Designing an antibody Fv against a bacterial response regulator

The target was a bacterial response regulator, or possibly one domain of it, from a family of proteins that relay signals through phosphorylation.

Target sequence: MKPKVLYVEDNKANLDLVKAIFRRRPELELISATDATVGIEMAQDQLPSLILMDINLPGMNGMDAFQRLREIQETQDIPVIALSANAMRSDIQACLDMGFAAYITKPIQIKEFLDKLDSILKP

Starting binder: VH: QVQLKESGPGILQPSQTLSLTCSFSGFSLYNRNMAVSWIRQPSGKGLEWLAHIRYKDKKYYNPSLKSRLKISKDTSNNQVFLKITSVDTADTATYYCVQMQRDYWGQGTSVTVSS VL: DIVLTQSPGSLAVSLGQRATISCRASESVSDEFNNRLHWYQQKPGQPPKLLIYRASKRASGIPDRFSGSGSRTDFTLTINPVEADDVATYYCQQDLKNIYTFGAGTKLEIK

This is the structural model for those sequences.
């Protein structure tokens, strides 16, 4: 069974970019949700090995979604990578201090993205 | 394809330590959302959960048996181990290694504690 | 330990009729997000198979004649209509706070 990666992202262009990047990792299955509430339900039901969370989501933002995931027994240990256009060092550090496994600033740099993905999913 | 297989001594005597090994494939305990559980079932009787182990050696035990149980893992070799100390005839059962999150069960291994 | 009490211990149901199995927990098995009560089917010589998870959701490949309901301490598995293939023992199971318990089981027979 392929490990699943859940991408919570409302922007189609960002989703399509990550889909294209995942062609370099055919051993992984990318699944996606366009809002945090659906993303949290998918995480509980499909048990992804990793969540890519856009912080700037309509409705429930990615920070609140992260907190919710940590409160749910099925998802509390799933690593979450934050994706955001915000490159302020203090905001990056605040996310990491909350327990995000990594922080990737947009626009996505493919090598950085794959390196972080690999470091979390590979032993 | 996920597979789990239990191995154990088959027969042992009271007061000995029961050592069980679960060997699995198709998933990894490097994956933080996965756990391996031990569940036993005496012949003709119900199911009893014993323990499970997750990422970073998070371990959970049946509280009524906790003093006798030790679960451990070898993540790189896809193995989970269970020890049960001071066995008696009440420990006679089929022992299952289980990935409960995805409902994968091993075939079970029979253990008899002879008097 | 959270004790799960199943009733009845066994029942016999005619083909095409409805079977109802109860599971009562000694304390609530609902957290803020989920009803943490699950149902398993076990046929002789086989390991258990998940039927219903989180009280009311059918596992993959489970026909819609199996349904679950309930919350907090009182839960029900319904099989409607009962088919010959449903002869089995049914267990409820809870996993609140990562400490699991099973009910004693309910044996379903065709009369």
């Amino acid at each position: 069974m392929k490990p699943k990666v859940l991408y919570v992202e409302d922007n189609k262009a960002n989703l399509d970019l990550v889909k294209a990047i995942f062609r370099r990792r055919p051993e992984l299955e990318l699944i996606s949700a366009t809002d945090a509430t659906v993303g949290i339900e998918m995480a509980q039901d499909q048990l992804p090995s990793l969540i890519l969370m856009d912080i700037n989501l309509p409705g429930m933002n990615g920070m609140d979604a992260f907190q919710r995931l940590r409160e749910i027994q099925e998802t509390q240990d799933i690593p979450v990578i934050a994706l955001s256009a915000n490159a302020m060092r203090s905001d990056i550090q605040a996310c990491l201090d909350m327990g995000f496994a990594a922080y990737i600033t947009k626009p996505i740099q493919i090598k950085e993205f794959l390196d972080k993905l690999d470091s979390i999913l590979k032993p | 394809q996920v597979q789990l297989k239990e191995s154990g001594p088959g027969i042992l005597q009271p007061s000995q330590t029961l050592s069980l090994t679960c060997s699995f494939s198709g998933f990894s305990l490097y994956n933080r959302n996965m756990a391996v559980s031990w569940i036993r079932q005496p012949s003709g009787k119900g199911l009893e959960w014993l323990a499970h182990i997750r990422y970073k050696d998070k371990k959970y035990y049946n509280p009524s048996l906790k003093s006798r149980l030790k679960i451990s893992k070898d993540t790189s070799n896809n193995q989970v181990f269970l020890k049960i100390t001071s066995v008696d005839t009440a420990d006679t059962a089929t022992y299952y290694c289980v990935q409960m999150q995805r409902d994968y069960w091993g075939q079970g291994t029979s253990v008899t504690v002879s008097s | 330990d959270i004790v799960l009490t199943q009733s009845p211990g066994s029942l016999a149901v005619s083909l095409g009729q409805r079977a109802t199995i109860s599971c009562r927990a000694s304390e609530s098995v609902s957290d803020e997000f989920n009803n943490r009560l699950h149902w398993y089917q076990q046929k002789p010589g086989q390991p258990p198979k998940l039927l219903i998870y989180r009280a009311s959701k059918r596992a993959s490949g489970i026909p819609d004649r199996f349904s679950g309901s309930g919350s907090r301490t009182d839960f029900t598995l319904t099989i409607n209509p009962v088919e010959a293939d449903d002869v089995a023992t049914y267990y409820c199971q809870q996993d609140l706070k990562n400490i699991y318990t099973f009910g004693a089981g309910t044996k379903l027979e065709i009369k």

The site comprised the target's loop from I72 to P79, the nearby loop residues L47 and S49, and helical residues including E41, Q44, D45, R68 and E71. Binder residues are marked HC for heavy chain or LC for light chain and numbered sequentially along each chain, while unmarked residues belong to the target. All structures were modeled, so every binding effect described here is a prediction and not a measurement. Each mutant was compared with the parent sequence, meaning the best design up to that point.

The binder with HC Q101R, in CDR-H3, was predicted to outbind the parent sequence. The glutamine had rested against L47, whereas the arginine hydrogen bonded to the backbone of Q73 and lay against E74. Its longer, positively charged side chain probably suited this acidic loop better. The edit was carried forward.

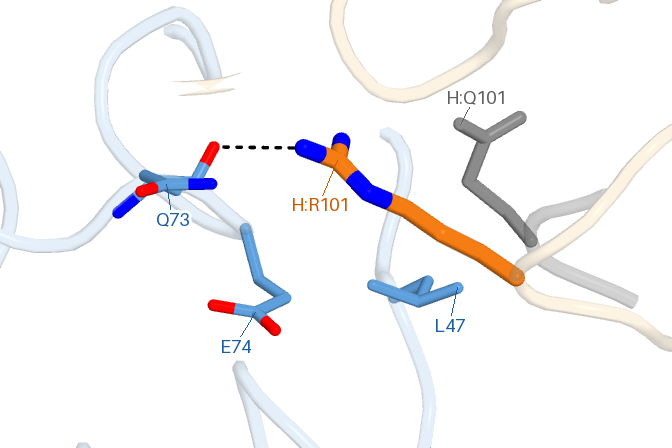
HC Q101R is shown with L47, Q73 and E74, with the old side chain in gray, the new one in orange and target residues in blue. Dashes in these pictures mark polar contacts in a single prediction; the text follows the consensus of the predictions, so the two can differ.

The mutant with HC R32K and LC D95S was expected to bind far more weakly than the parent sequence. HC R32, in CDR-H1, had lain against D77 and P79. LC D95, in CDR-L3, had made a backbone hydrogen bond to Q73, with its charge close to the like charge of E74. The mutant could not be placed reliably on the target, so its contacts offered no explanation, and neither edit could be singled out.

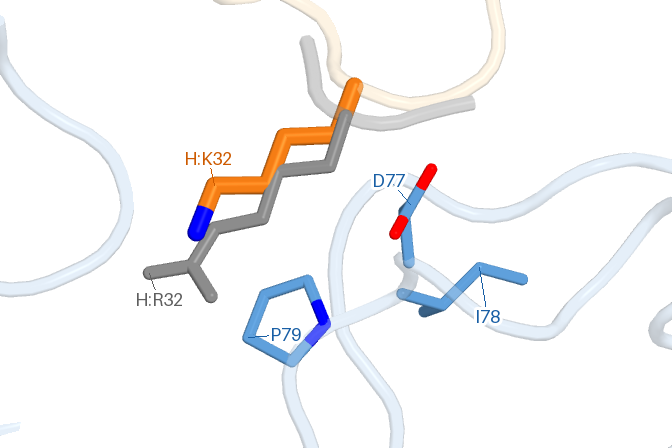
HC R32K is shown with D77, I78 and P79.

Modeled binding after HC R32N was reduced. The asparagine still touched D77 and P79, so the contacts alone did not explain the loss. Arginine's length or its positive charge near D77 may have mattered.

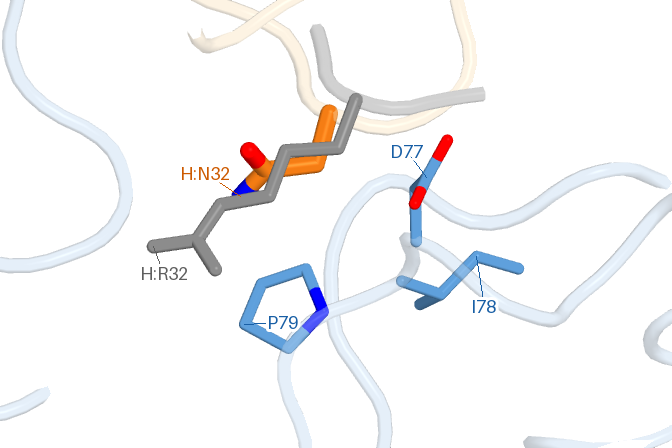
HC R32N is shown with D77, I78 and P79.

Together, HC K59A and HC R101F seemed to help predicted binding. Position 59, in CDR-H2, made no lasting target contact as either residue. At 101, phenylalanine gave up the backbone hydrogen bond and settled against both Q73 and E74, whose side-chain methylene groups can offer a ring some nonpolar surface. HC N33 switched its hydrogen bonding from the backbone of L47 and P48 to that of E74, HC R54 picked up the Q73 backbone, and HC K58 lost its salt bridge with D77. The ring was a plausible source of the gain, but the pairing left that unproven. Both edits entered the parent sequence.

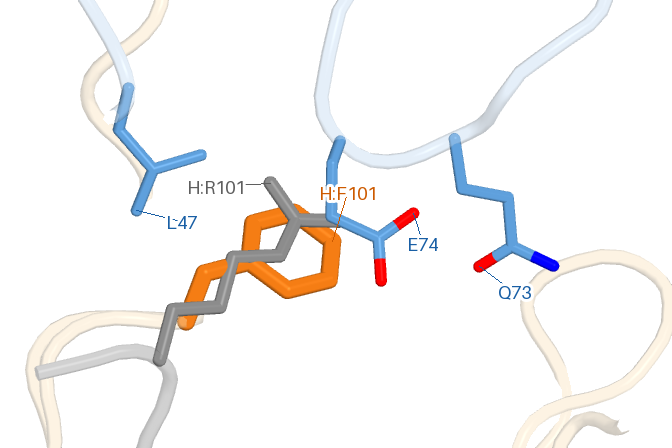
HC R101F is shown with L47, Q73 and E74.

Predicted affinity after HC F101H was reduced. Histidine kept the contact with E74 but lost Q73, and HC N33 let go of the E74 backbone and D77. A smaller, more polar ring apparently covered this loop less well than phenylalanine.

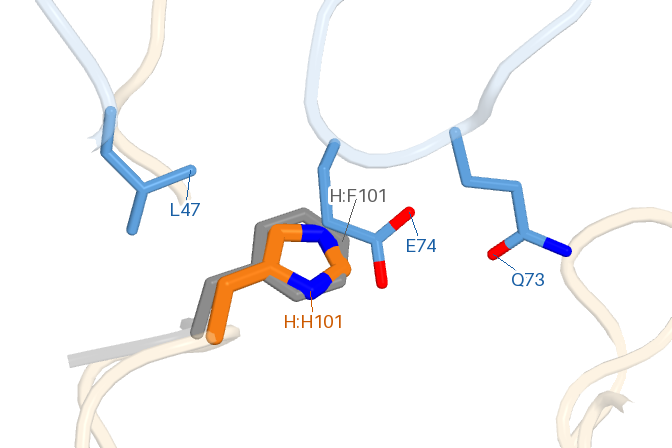
HC F101H is shown with L47, Q73 and E74.

The binder with LC F33H and LC R36G, both in CDR-L1, underperformed the parent sequence in the prediction. Phenylalanine had spanned R68, E71 and I72, while histidine reached only R68. Glycine, having no side chain, gave up arginine's contact with Q73 and its salt bridge with E74. Either the lost packing or the lost charge pairing could have been responsible.

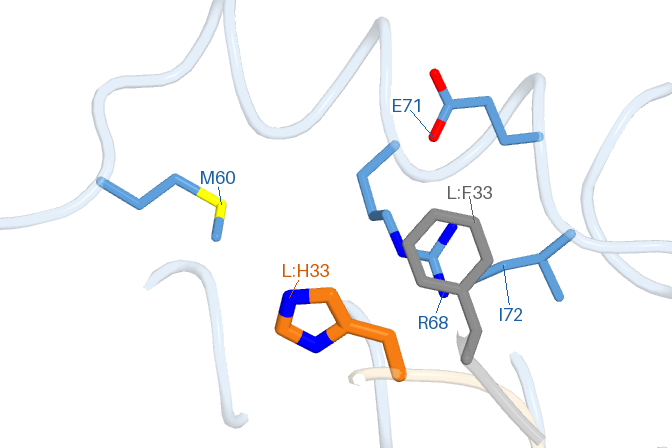
LC F33H is shown with M60, R68, E71 and I72.

The mutant with HC R102Y and LC N98E was expected to show much weaker binding than the parent sequence. In CDR-H3, tyrosine kept arginine's packing and backbone hydrogen bond at L47, adding contact with M1 and a bond to the Q46 backbone. In CDR-L3, glutamate stayed against Q73 and gained a hydrogen bond to Q76. These added contacts did not explain the result. One possibility was electrostatic, since the pair removed a positive charge and added a negative one opposite an acidic surface.

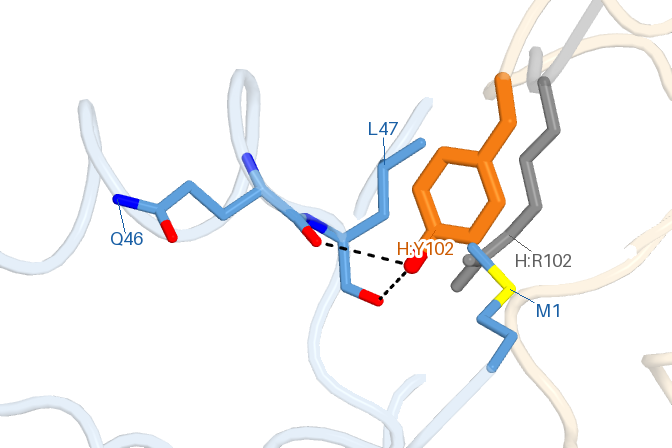
HC R102Y is shown with M1, Q46 and L47.

Computed binding after HC Y55M and LC R36H was sharply reduced. Methionine in CDR-H2 touched D77 as tyrosine had, but the histidine, shorter than arginine and mostly neutral, held neither Q73 nor E74. Contacts with S49 and P79 were also lost elsewhere. The missing E74 salt bridge was again a suspect, although a cost from removing the tyrosine could not be excluded.

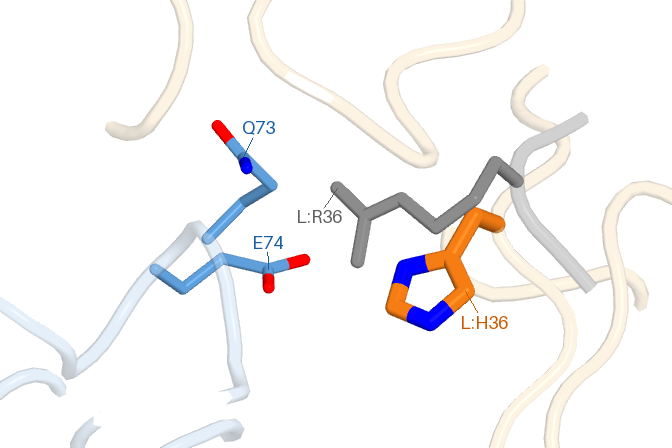
LC R36H is shown with Q73 and E74.

The HC N31Y edit, in CDR-H1, seemed to do little to predicted binding. Asparagine's hydrogen bond to S49 gave way to tyrosine packing against P3, S49 and L121. HC Y30 gained contacts with I120 and L121, while HC N33 and LC N98 lost some along the Q73 to D77 stretch. The gains and losses may have canceled, and the parent sequence was retained.

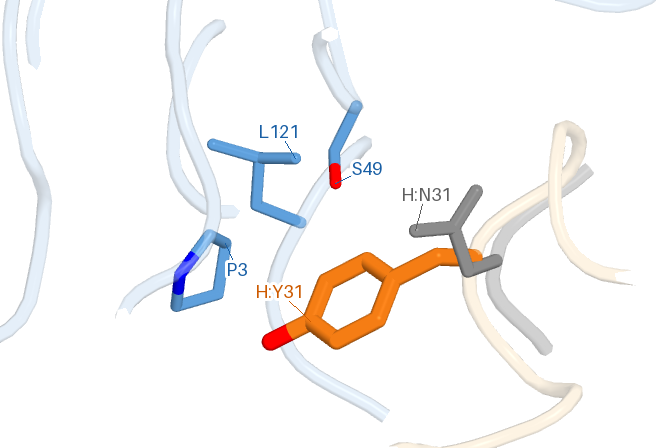
HC N31Y is shown with P3, S49 and L121.

Modeled affinity after HC N33H and LC D95Q was greatly reduced. In CDR-H1, asparagine had bonded to the E74 backbone and touched D77 and I78. Histidine instead bonded to the L47 backbone and lay against L47, S49 and I78. The LC glutamine traded the backbone hydrogen bond to Q73 for a bond to E74, and other LC contacts with D45, E71 and Q73 disappeared. The pair may have unsettled the fit of both chains, so removing an acid near E74 was no guarantee of a gain.

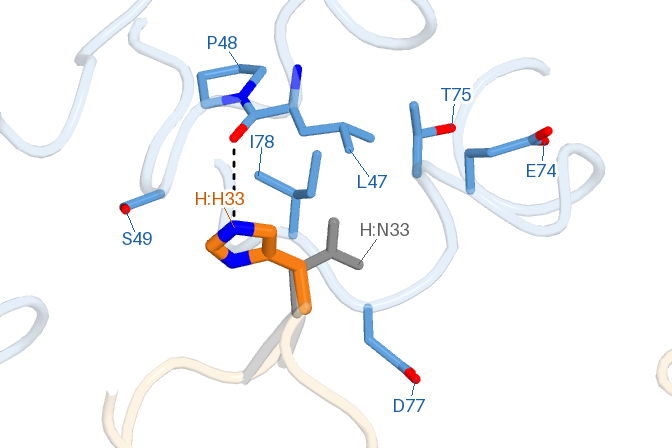
HC N33H is shown with L47, P48, S49, E74, T75, D77 and I78.

The binder with HC N33G roughly matched the parent sequence in predicted binding. Glycine lost the hydrogen bond to E74 and only grazed L47, E74 and I78. Meanwhile HC N31 and HC M34 engaged L47, and HC K58 regained its salt bridge with D77. The asparagine thus appeared dispensable, perhaps because other residues could compensate, but the edit was not kept.

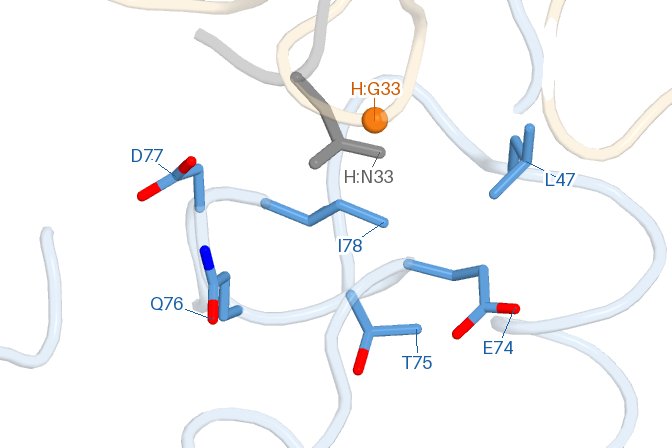
HC N33G is shown with L47, E74, T75, Q76, D77 and I78.

The mutant with HC F101P and LC F33L was predicted to bind more weakly than the parent sequence. Proline touched L47 and E74 but not Q73. Leucine kept R68 and gained a backbone hydrogen bond to Q44, yet lost E71 and I72. Both replacements were nonpolar, which suggested that greasiness alone could not stand in for a broad ring at one or both positions, though proline may also have constrained CDR-H3.

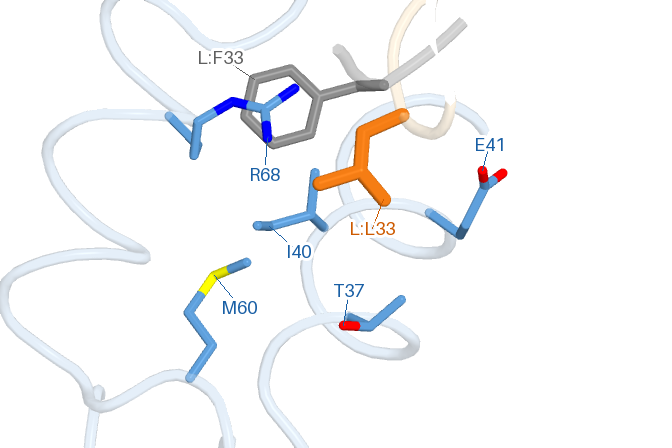
LC F33L is shown with T37, I40, E41, M60 and R68, with the old binder laid onto the new pose.

Combining HC R102T with LC R36Q seemed to hurt predicted binding badly. These arginines had held L47 and the Q73 and E74 pair, respectively, and no trustworthy pose emerged without them. Losing both positive charges plausibly weakened attraction to the acidic site, but their separate shares were unknown.

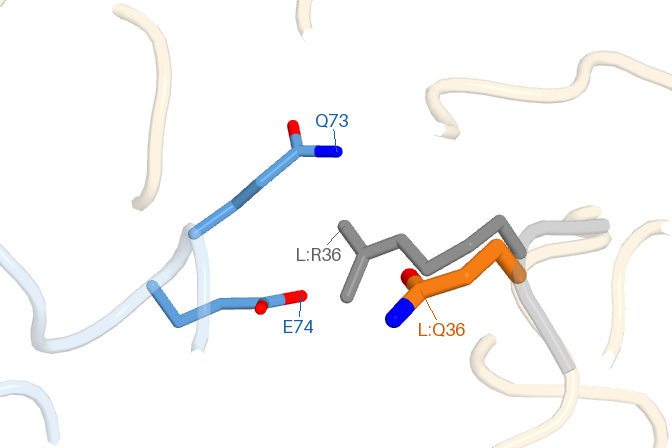
LC R36Q is shown with Q73 and E74, with the mutant laid onto the earlier design's pose.

Predicted affinity after HC N31Q was essentially unchanged. Glutamine, the same amide on a longer arm, preserved the hydrogen bond to S49, while HC N33 shifted back toward L47 and P48. As with tyrosine, the position appeared tolerant, and the parent sequence stood.

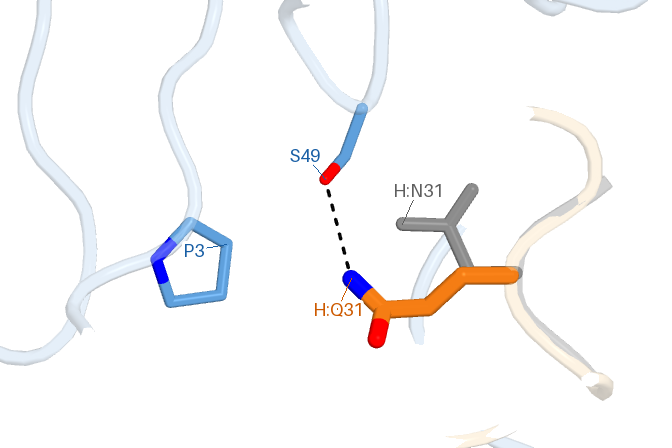
HC N31Q is shown with P3 and S49.

The binder with HC N33R was computed to be on par with the parent sequence. Arginine left E74 and I78 to hydrogen bond with the D77 backbone and lie against P79, which brought it near the like charge of R70. Neighboring HC residues lost their contacts with P123, S49 and P79. These costs may have offset the new contacts, and the edit was not adopted.

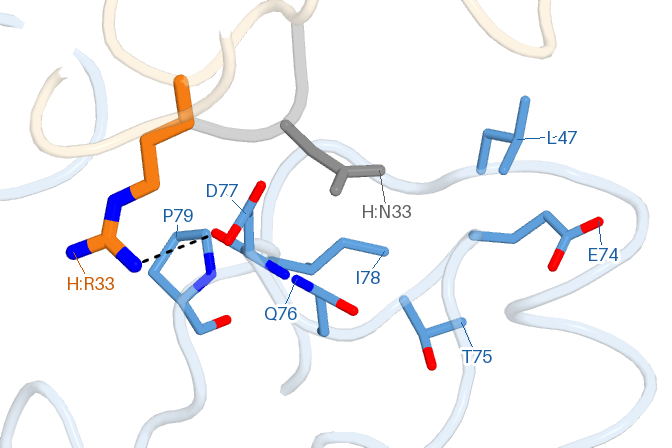
HC N33R is shown with L47, E74, T75, Q76, D77, I78 and P79.

The best design overall carried HC K59A and HC Q101F, the latter reached by way of arginine. It was predicted to bind far better than the starting binder, with a confidently modeled interface.

Final binder: VH: QVQLKESGPGILQPSQTLSLTCSFSGFSLYNRNMAVSWIRQPSGKGLEWLAHIRYKDKAYYNPSLKSRLKISKDTSNNQVFLKITSVDTADTATYYCVQMFRDYWGQGTSVTVSS VL: DIVLTQSPGSLAVSLGQRATISCRASESVSDEFNNRLHWYQQKPGQPPKLLIYRASKRASGIPDRFSGSGSRTDFTLTINPVEADDVATYYCQQDLKNIYTFGAGTKLEIK

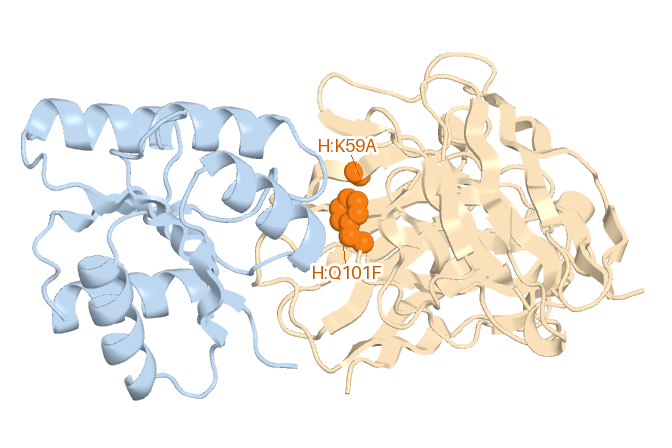
The whole final complex is shown with the target in pale blue, the binder in pale orange and the side chains that differ from the start as orange spheres.

The predictions favored a binder that covered the target's I72 to P79 loop with broad rings and met the surrounding acids with positive charge. The clearest preferences, each backed by a single edit, were phenylalanine over histidine at HC 101, against Q73 and E74, and arginine over asparagine at HC 32, beside P79. Paired edits argued less directly for keeping LC F33 across R68, E71 and I72, LC R36 at E74, HC R102 at L47 and LC D95 at Q73. Salt bridges from HC R54 to D77, LC R54 to D45, and LC K57 to E41 and D45 also supported the modeled interface, though those positions were never varied.

HC 31 accepted glutamine or tyrosine, and HC 33 accepted glycine or arginine, without predicted gain. The predictions disfavored replacing the interface phenylalanines with smaller or more polar residues, removing the contacting arginines and, more tentatively, adding negative charge near this site. Extra contacts alone were a poor guide to what this target favored.